# Reviewing a nanobody against the RUNX3 Runt domain

Target, the Runt domain of human Runt-related transcription factor 3 (RUNX3): SMVDVLADHAGELVRTDSPNFLCSVLPSHWRCNKTLPVAFKVVALGDVPDGTVVTVMAGNDENYSAELRNASAVMKNQVARFNDLRFVGRSGRGKSFTLTITVFTNPTQVATYHRAIKVTVDGPREPRR

Starting nanobody: DVQLVESGGGLVQPGGSLRLSCAASGFIFNIVIMGWFRQAPGKEREFIGAIRWLNGKTFYAVSVKGRFTISRDNSKNTLYLQMNSLRPEDTAVYYCAARAFDDRTNRLPPYWGQGTLVTVSS

Structure prediction before any mutation:
């Protein structure tokens, strides 16, 4: 809802490459197949009808189309909230996934969240640097 | 960075009206959304309504719909909250809020004003 967009959750939202869509900030590093610390959301700044399907794909040069869980949601009041989106596929050593967000309006709209999240078996125990 | 300064709060009788202002300054061209919240003593902060920067579309909480109106003066970079038919339960500190892009981090941090007190009492 609009409360989630404007509420005092500092640093929660990030710009995509599309001026029409924002999304949740993801942790920089995460354990594969683990529940995210906060629900992933896509926020539409232009009008998107309630009921519009929104999907996420994750990939990079090592894993072109990573396995995800719960990677679809429905737009309601300009927000699509993903129920327990999980990253099952790994991003590769030292690499992050880029997310492709697809909003199924007519015509279909696409937004990209570059270098969004590094996903590994052990999670954020890898050395920084 | 965006700075927000509210004004217009005060004492008003039940059934009265009051108009709050929120002057925005700084990197205002990066603003995506602005809105109003309120917080009564001992209660959680409550969303009142918001306006989207690009298209001017407004959204209101059910508790204030029909009584409160949000508007904006683009030439003065000022957000307004017109409050009509005020009730004692509208007594609260009213906050202006905005989210604006931080070009350095590509994030959308919130910005808050200091708040302005509205008291609805006989």
């Amino acid at each position: 809802s609009m409360v989630d967009v404007l509420a005092d959750h500092a640093g929660e939202l990030v710009r995509t490459d599309s001026p029409n869509f924002l999304c949740s900030v993801l942790p920089s590093h995460w354990r594969c197949n683990k529940t995210l610390p906060v629900a992933f959301k896509v926020v539409a700044l232009g009008d998107v009808p309630d009921g519009t399907v929104v999907t996420v794909m994750a990939g990079n040069d090592e894993n072109y189309s990573a396995e995800l869980r719960n990677a679809s949601a429905v737009m309601k009041n300009q927000v699509a909230r993903f129920n327990d989106l999980r990253f099952v596929g790994r991003s590769g050593r030292g690499k992050s996934f880029t997310l492709t967000i697809t909003v199924f309006t007519n015509p279909t709209q696409v937004a990209t969240y570059h270098r969004a999240i590094k996903v590994t078996v052990d999670g954020p125990r890898e050395p920084r640097r | 960075d965006v700075q927000l300064v509210e004004s217009g709060g005060g004492l008003v009788q039940p059934g009265g009206s009051l108009r709050l202002s929120c002057a925005a300054s700084g990197f205002i061209f990066n603003i995506v959304i602005m809105g109003w919240f309120r917080q009564a003593p001992g209660k959680e902060r409550e969303f009142i309504g918001a306006i989207r920067w690009l298209n001017g579309k407004t959204f209101y909480a059910v508790s204030v719909k029909g009584r409160f109106t949000i508007s904006r003066d683009n030439s003065k970079n000022t957000l307004y909250l017109q409050m009509n038919s005020l009730r004692p339960e509208d007594t609260a500190v009213y906050y202006c809020a905005a989210r604006a892009f931080d070009d350095r981090t590509n994030r959308l941090p919130p910005y808050w004003g200091q708040g302005t007190l509205v008291t609805v009492s006989s």

The target site comprises a helical stretch around Met2 to Leu6, strands bearing Leu13, Val14, Arg15 and Leu22, and loops around Leu45 and Gln78. Numbering is sequential along each chain, with no antibody scheme applied. Nothing here is measured in the lab: structures and outcomes are all computed. The starting nanobody cannot be placed reliably on the target.

## Step 1: R52L

With R52L, the nanobody is predicted to bind better, and the mutation is kept. A defined pose emerges, with CDR2's Leu52 against the target's Met2 and Leu45. These nonpolar neighbours probably suit leucine better than a long, charged arginine.

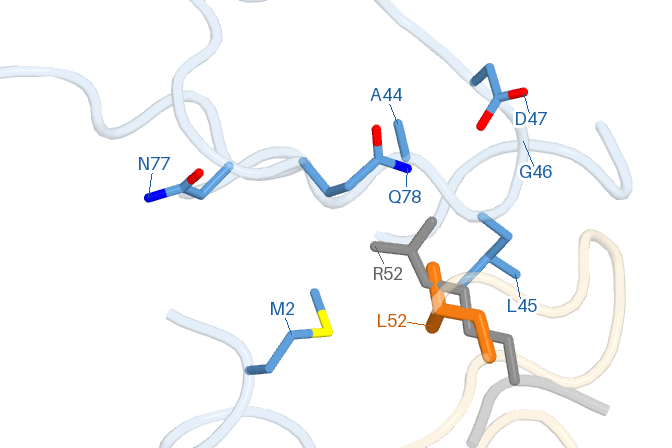
R52L, with the old side chain in gray, the new in orange, and target residues including Met2 and Leu45 in blue. Throughout, dashed lines are the polar contacts of just the one model drawn; the text follows the consensus of the predictions, so the two can differ.

## Step 2: F101L

F101L seems to diminish predicted affinity and is dropped. In CDR3, Phe101 rests on the target's Arg15 and Leu22, whereas leucine reaches only Arg15. The binder's Asn106 gains hydrogen bonds while its Leu52 leaves target Met2, so the contacts offer no clear cause.

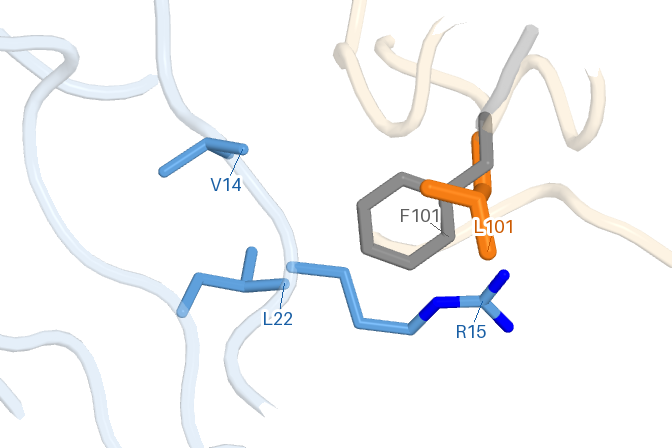
F101L beside target Val14, Arg15 and Leu22.

## Step 3: F59V

For F59V, the prediction is that binding worsens, so Phe59 stays. This CDR2 ring lies against the target's Met2 and Gln78. Valine meets target Val3 instead, and the pose shifts, rearranging contacts along the helix. A small side chain probably cannot bridge helix and loop.

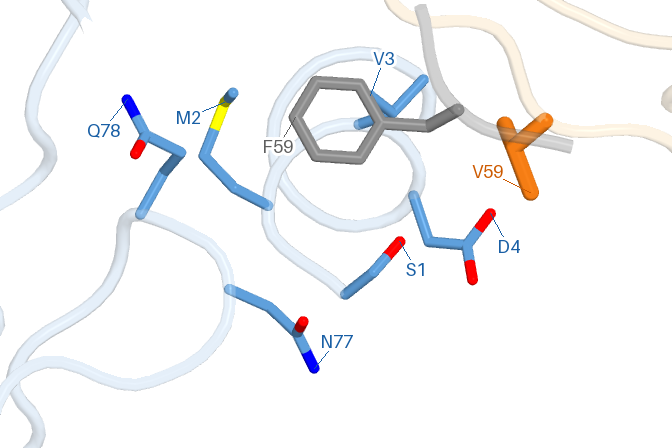
F59V with target residues including Met2, Val3 and Gln78.

## Step 4: N106E

In modelled binding, N106E is inferior to the best design so far and is set aside. CDR3's Asn106 lies against target Arg15, their backbones hydrogen-bonded. Glutamate only grazes target Val14, forming no salt bridge with the arginine. Losing that close pairing may outweigh a new backbone bond between binder Leu108 and target Leu13.

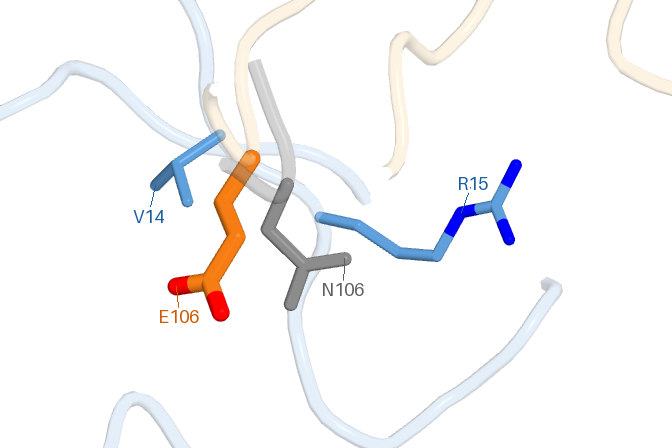
N106E beside target Val14 and Arg15.

## Step 5: L108F

L108F registers as essentially no change in predicted binding, and Leu108 remains. This CDR3 leucine only brushes the target's Leu13 and Leu22, while phenylalanine settles onto its Val14, Arg15 and Leu22. However, the binder's Ile33, Arg99 and Phe101 lose contacts, possibly cancelling the benefit.

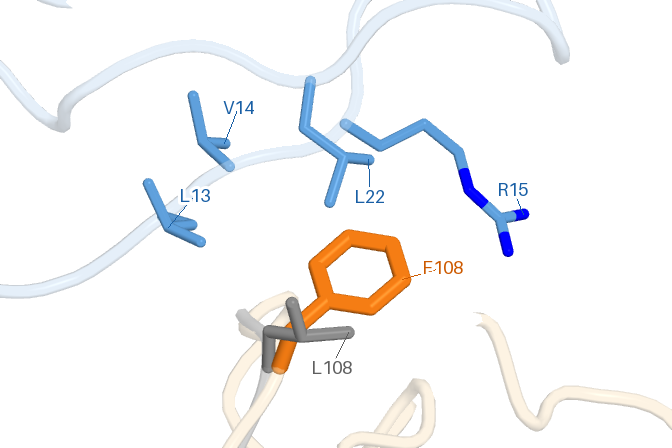
L108F with target Leu13, Val14, Arg15 and Leu22.

## Step 6: F101D

If F101D is made, the nanobody is expected to bind worse, so it is not kept. Aspartate forms a salt bridge with target Arg15 but lacks the ring's contact with target Leu22. CDR2 also loses contacts with the target's Met2 and Leu45. The charge pair apparently does not repay the lost nonpolar packing.

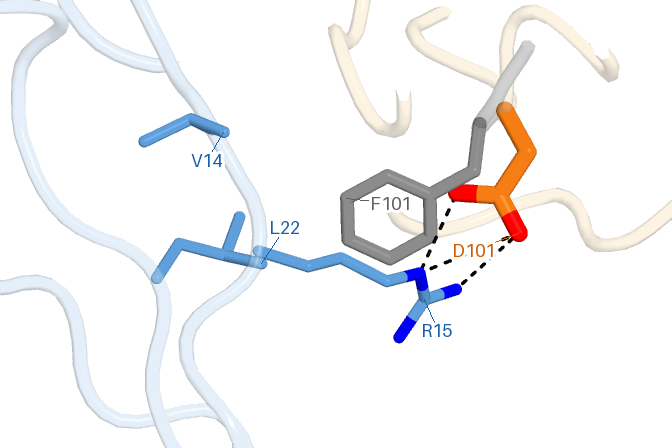
F101D beside target Val14, Arg15 and Leu22.

## Step 7: L52I

L52I appears to leave computed affinity intact, and Leu52 is retained. Isoleucine keeps leucine's contact with target Leu45, though not with target Met2. Position 52 seems to tolerate different branching when size and nonpolar character are preserved.

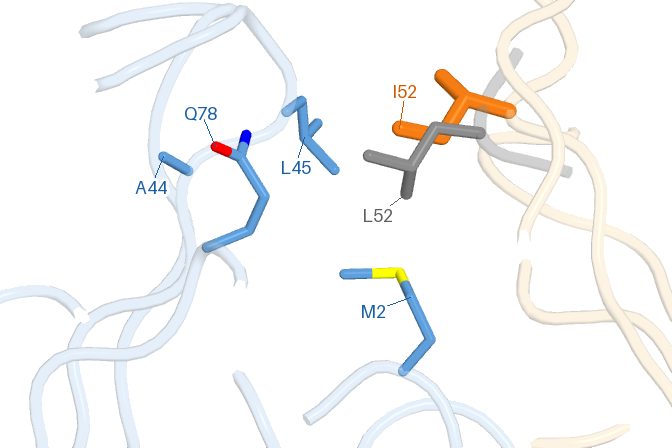
L52I among target Met2, Ala44, Leu45 and Gln78.

## Step 8: N30E

The predicted consequence of N30E is weaker binding, and it is discarded. CDR1's Asn30 hardly reaches target Arg15, while glutamate forms a salt bridge with it. Meanwhile the binder's Ile33, Leu52 and Leu54 lose contact with the target's Val5, Met2 and Leu45, respectively. Again, a charge pair may be costing more valuable packing.

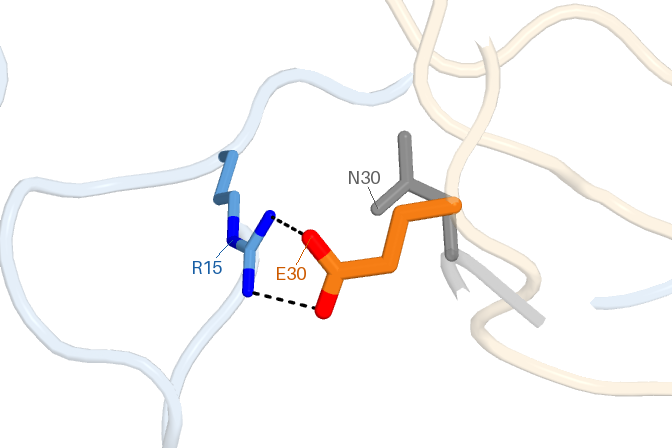
N30E beside target Arg15.

## Step 9: R107F

R107F is predicted to make a poorer binder than the best design so far, so Arg107 stays. This CDR3 arginine forms a salt bridge with target Glu12 and leans on target Val25. Phenylalanine instead meets the target's Val5, Leu13 and Leu22. The lost salt bridge may matter, as may contacts lost by the binder's Leu54 and Asn55.

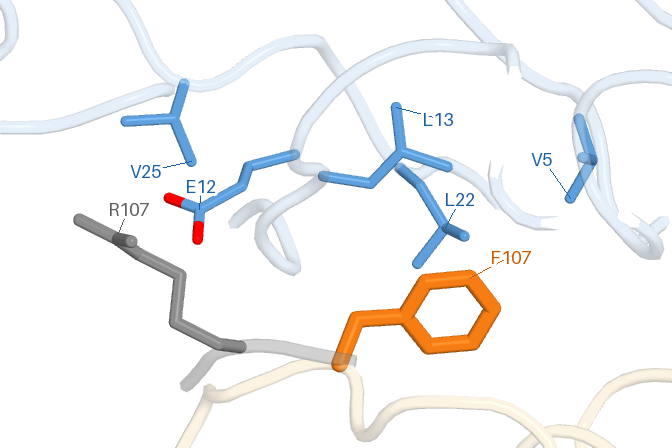
R107F with target Val5, Glu12, Leu13, Leu22 and Val25.

## Step 10: D103E

D103E comes in as a slight predicted improvement and is carried forward. Either acid at this CDR3 position forms a salt bridge with target Arg15. With glutamate, the binder's Asn106 gains a hydrogen bond to that arginine, perhaps because the longer acid allows a better arrangement.

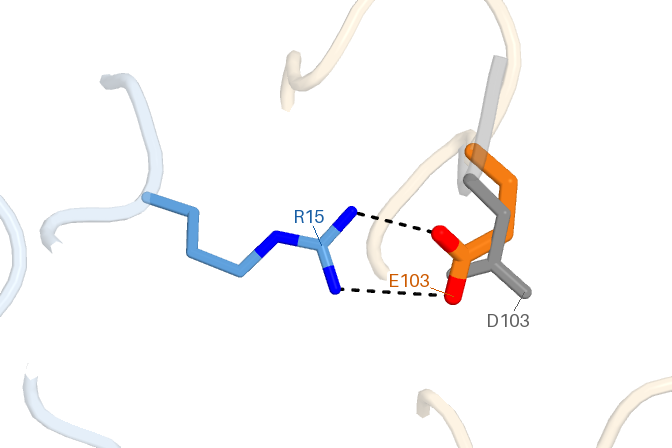
D103E beside target Arg15.

## Step 11: L52N

With L52N, the nanobody is predicted to bind far worse, and Leu52 stays. In the best design so far, leucine nestles among the target's Met2, Leu45 and Gln78. With asparagine, no reliable pose remains. The two side chains are similar in size, which points to polarity as the problem.

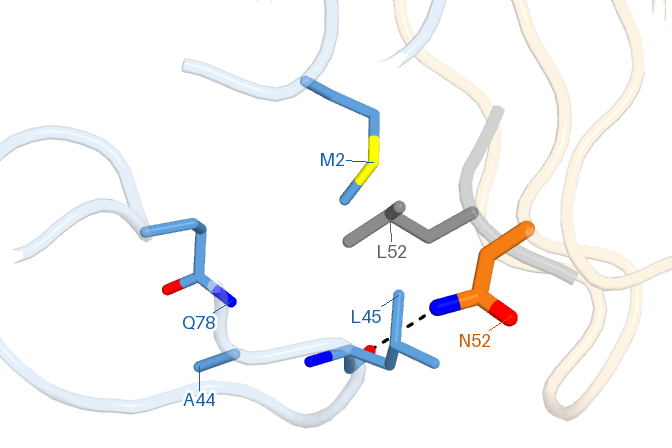
L52N with target Met2, Ala44, Leu45 and Gln78.

## Step 12: F101Y

F101Y seems to leave predicted affinity about the same and is not adopted. Tyrosine keeps the ring's contact with target Arg15 but not target Leu22. The binder's Glu103 and Asn106 lose bonds to that arginine, possibly offset by new packing from its Phe47 and Arg99.

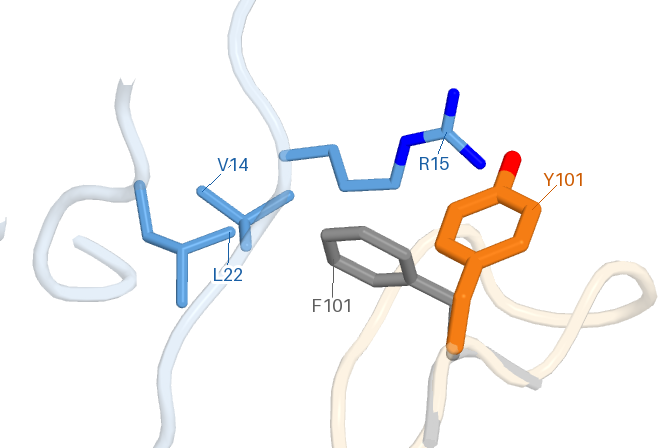
F101Y beside target Val14, Arg15 and Leu22.

## Step 13: F101I

For F101I, modelled binding improves, and the mutation joins the best design so far. Isoleucine keeps contact with target Arg15 and gives up target Leu22, just as leucine does, so the contacts do not explain the gain. Branching near the backbone may favor a useful loop shape, although leucine is tested only with Asp103 in the binder and isoleucine only with Glu103.

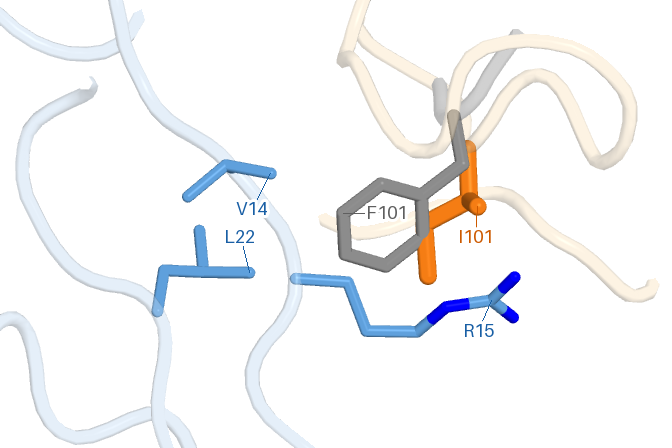
F101I beside target Val14, Arg15 and Leu22.

## Step 14: E103D

In predicted binding, E103D is on par with the best design so far, and Glu103 remains. The salt bridge to target Arg15 survives this reversal. With Ile101 in the binder, the acid's length appears to matter little.

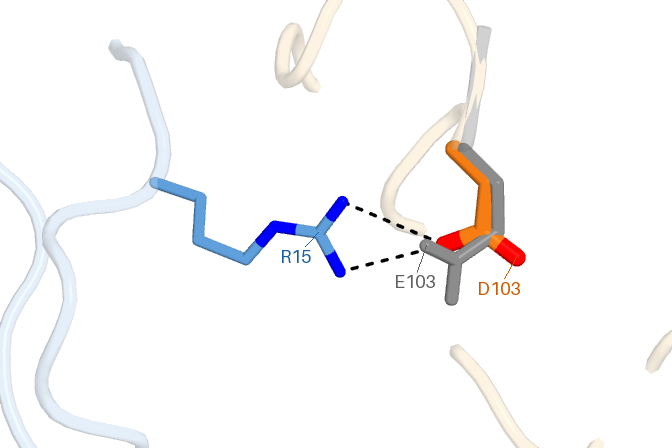
E103D beside target Arg15.

## The design with R52L/F101I/D103E

The best design overall: DVQLVESGGGLVQPGGSLRLSCAASGFIFNIVIMGWFRQAPGKEREFIGAILWLNGKTFYAVSVKGRFTISRDNSKNTLYLQMNSLRPEDTAVYYCAARAIDERTNRLPPYWGQGTLVTVSS

It is predicted to bind far better than the starting nanobody, with moderate confidence in the modelled interface.

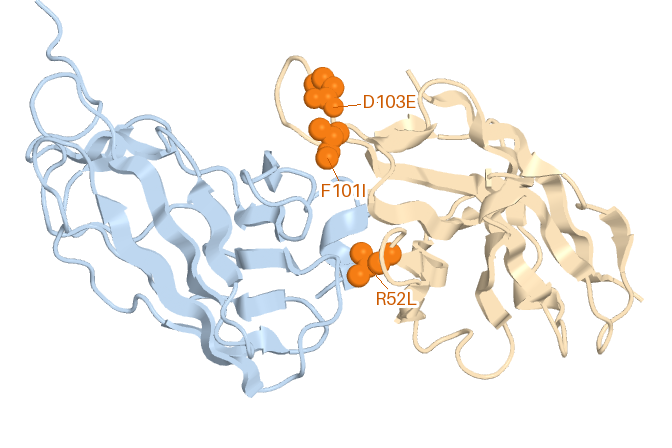
The whole final complex, with the target pale blue, the binder pale orange and the R52L/F101I/D103E side chains as orange spheres.

## What this target wants from a binder

The predictions most clearly favor leucine or isoleucine at binder position 52, against target Leu45, and a large ring at 59, spanning target Met2 and Gln78. The binder's Ile33, Phe37 and Phe47 cover the target helix, though no mutation tests them.

Around target Arg15, the predictions favor a CDR3 with isoleucine at 101, either acid at 103 and asparagine at 106. Arginine is preferred to phenylalanine at 107, while 108 accepts leucine or phenylalanine.

They argue against arginine or asparagine at binder position 52, valine at 59, leucine at 101, and acids at 30, 101 or 106. A new salt bridge to target Arg15 deserves particular caution when it comes with lost CDR2 packing on the target's Met2 and Leu45.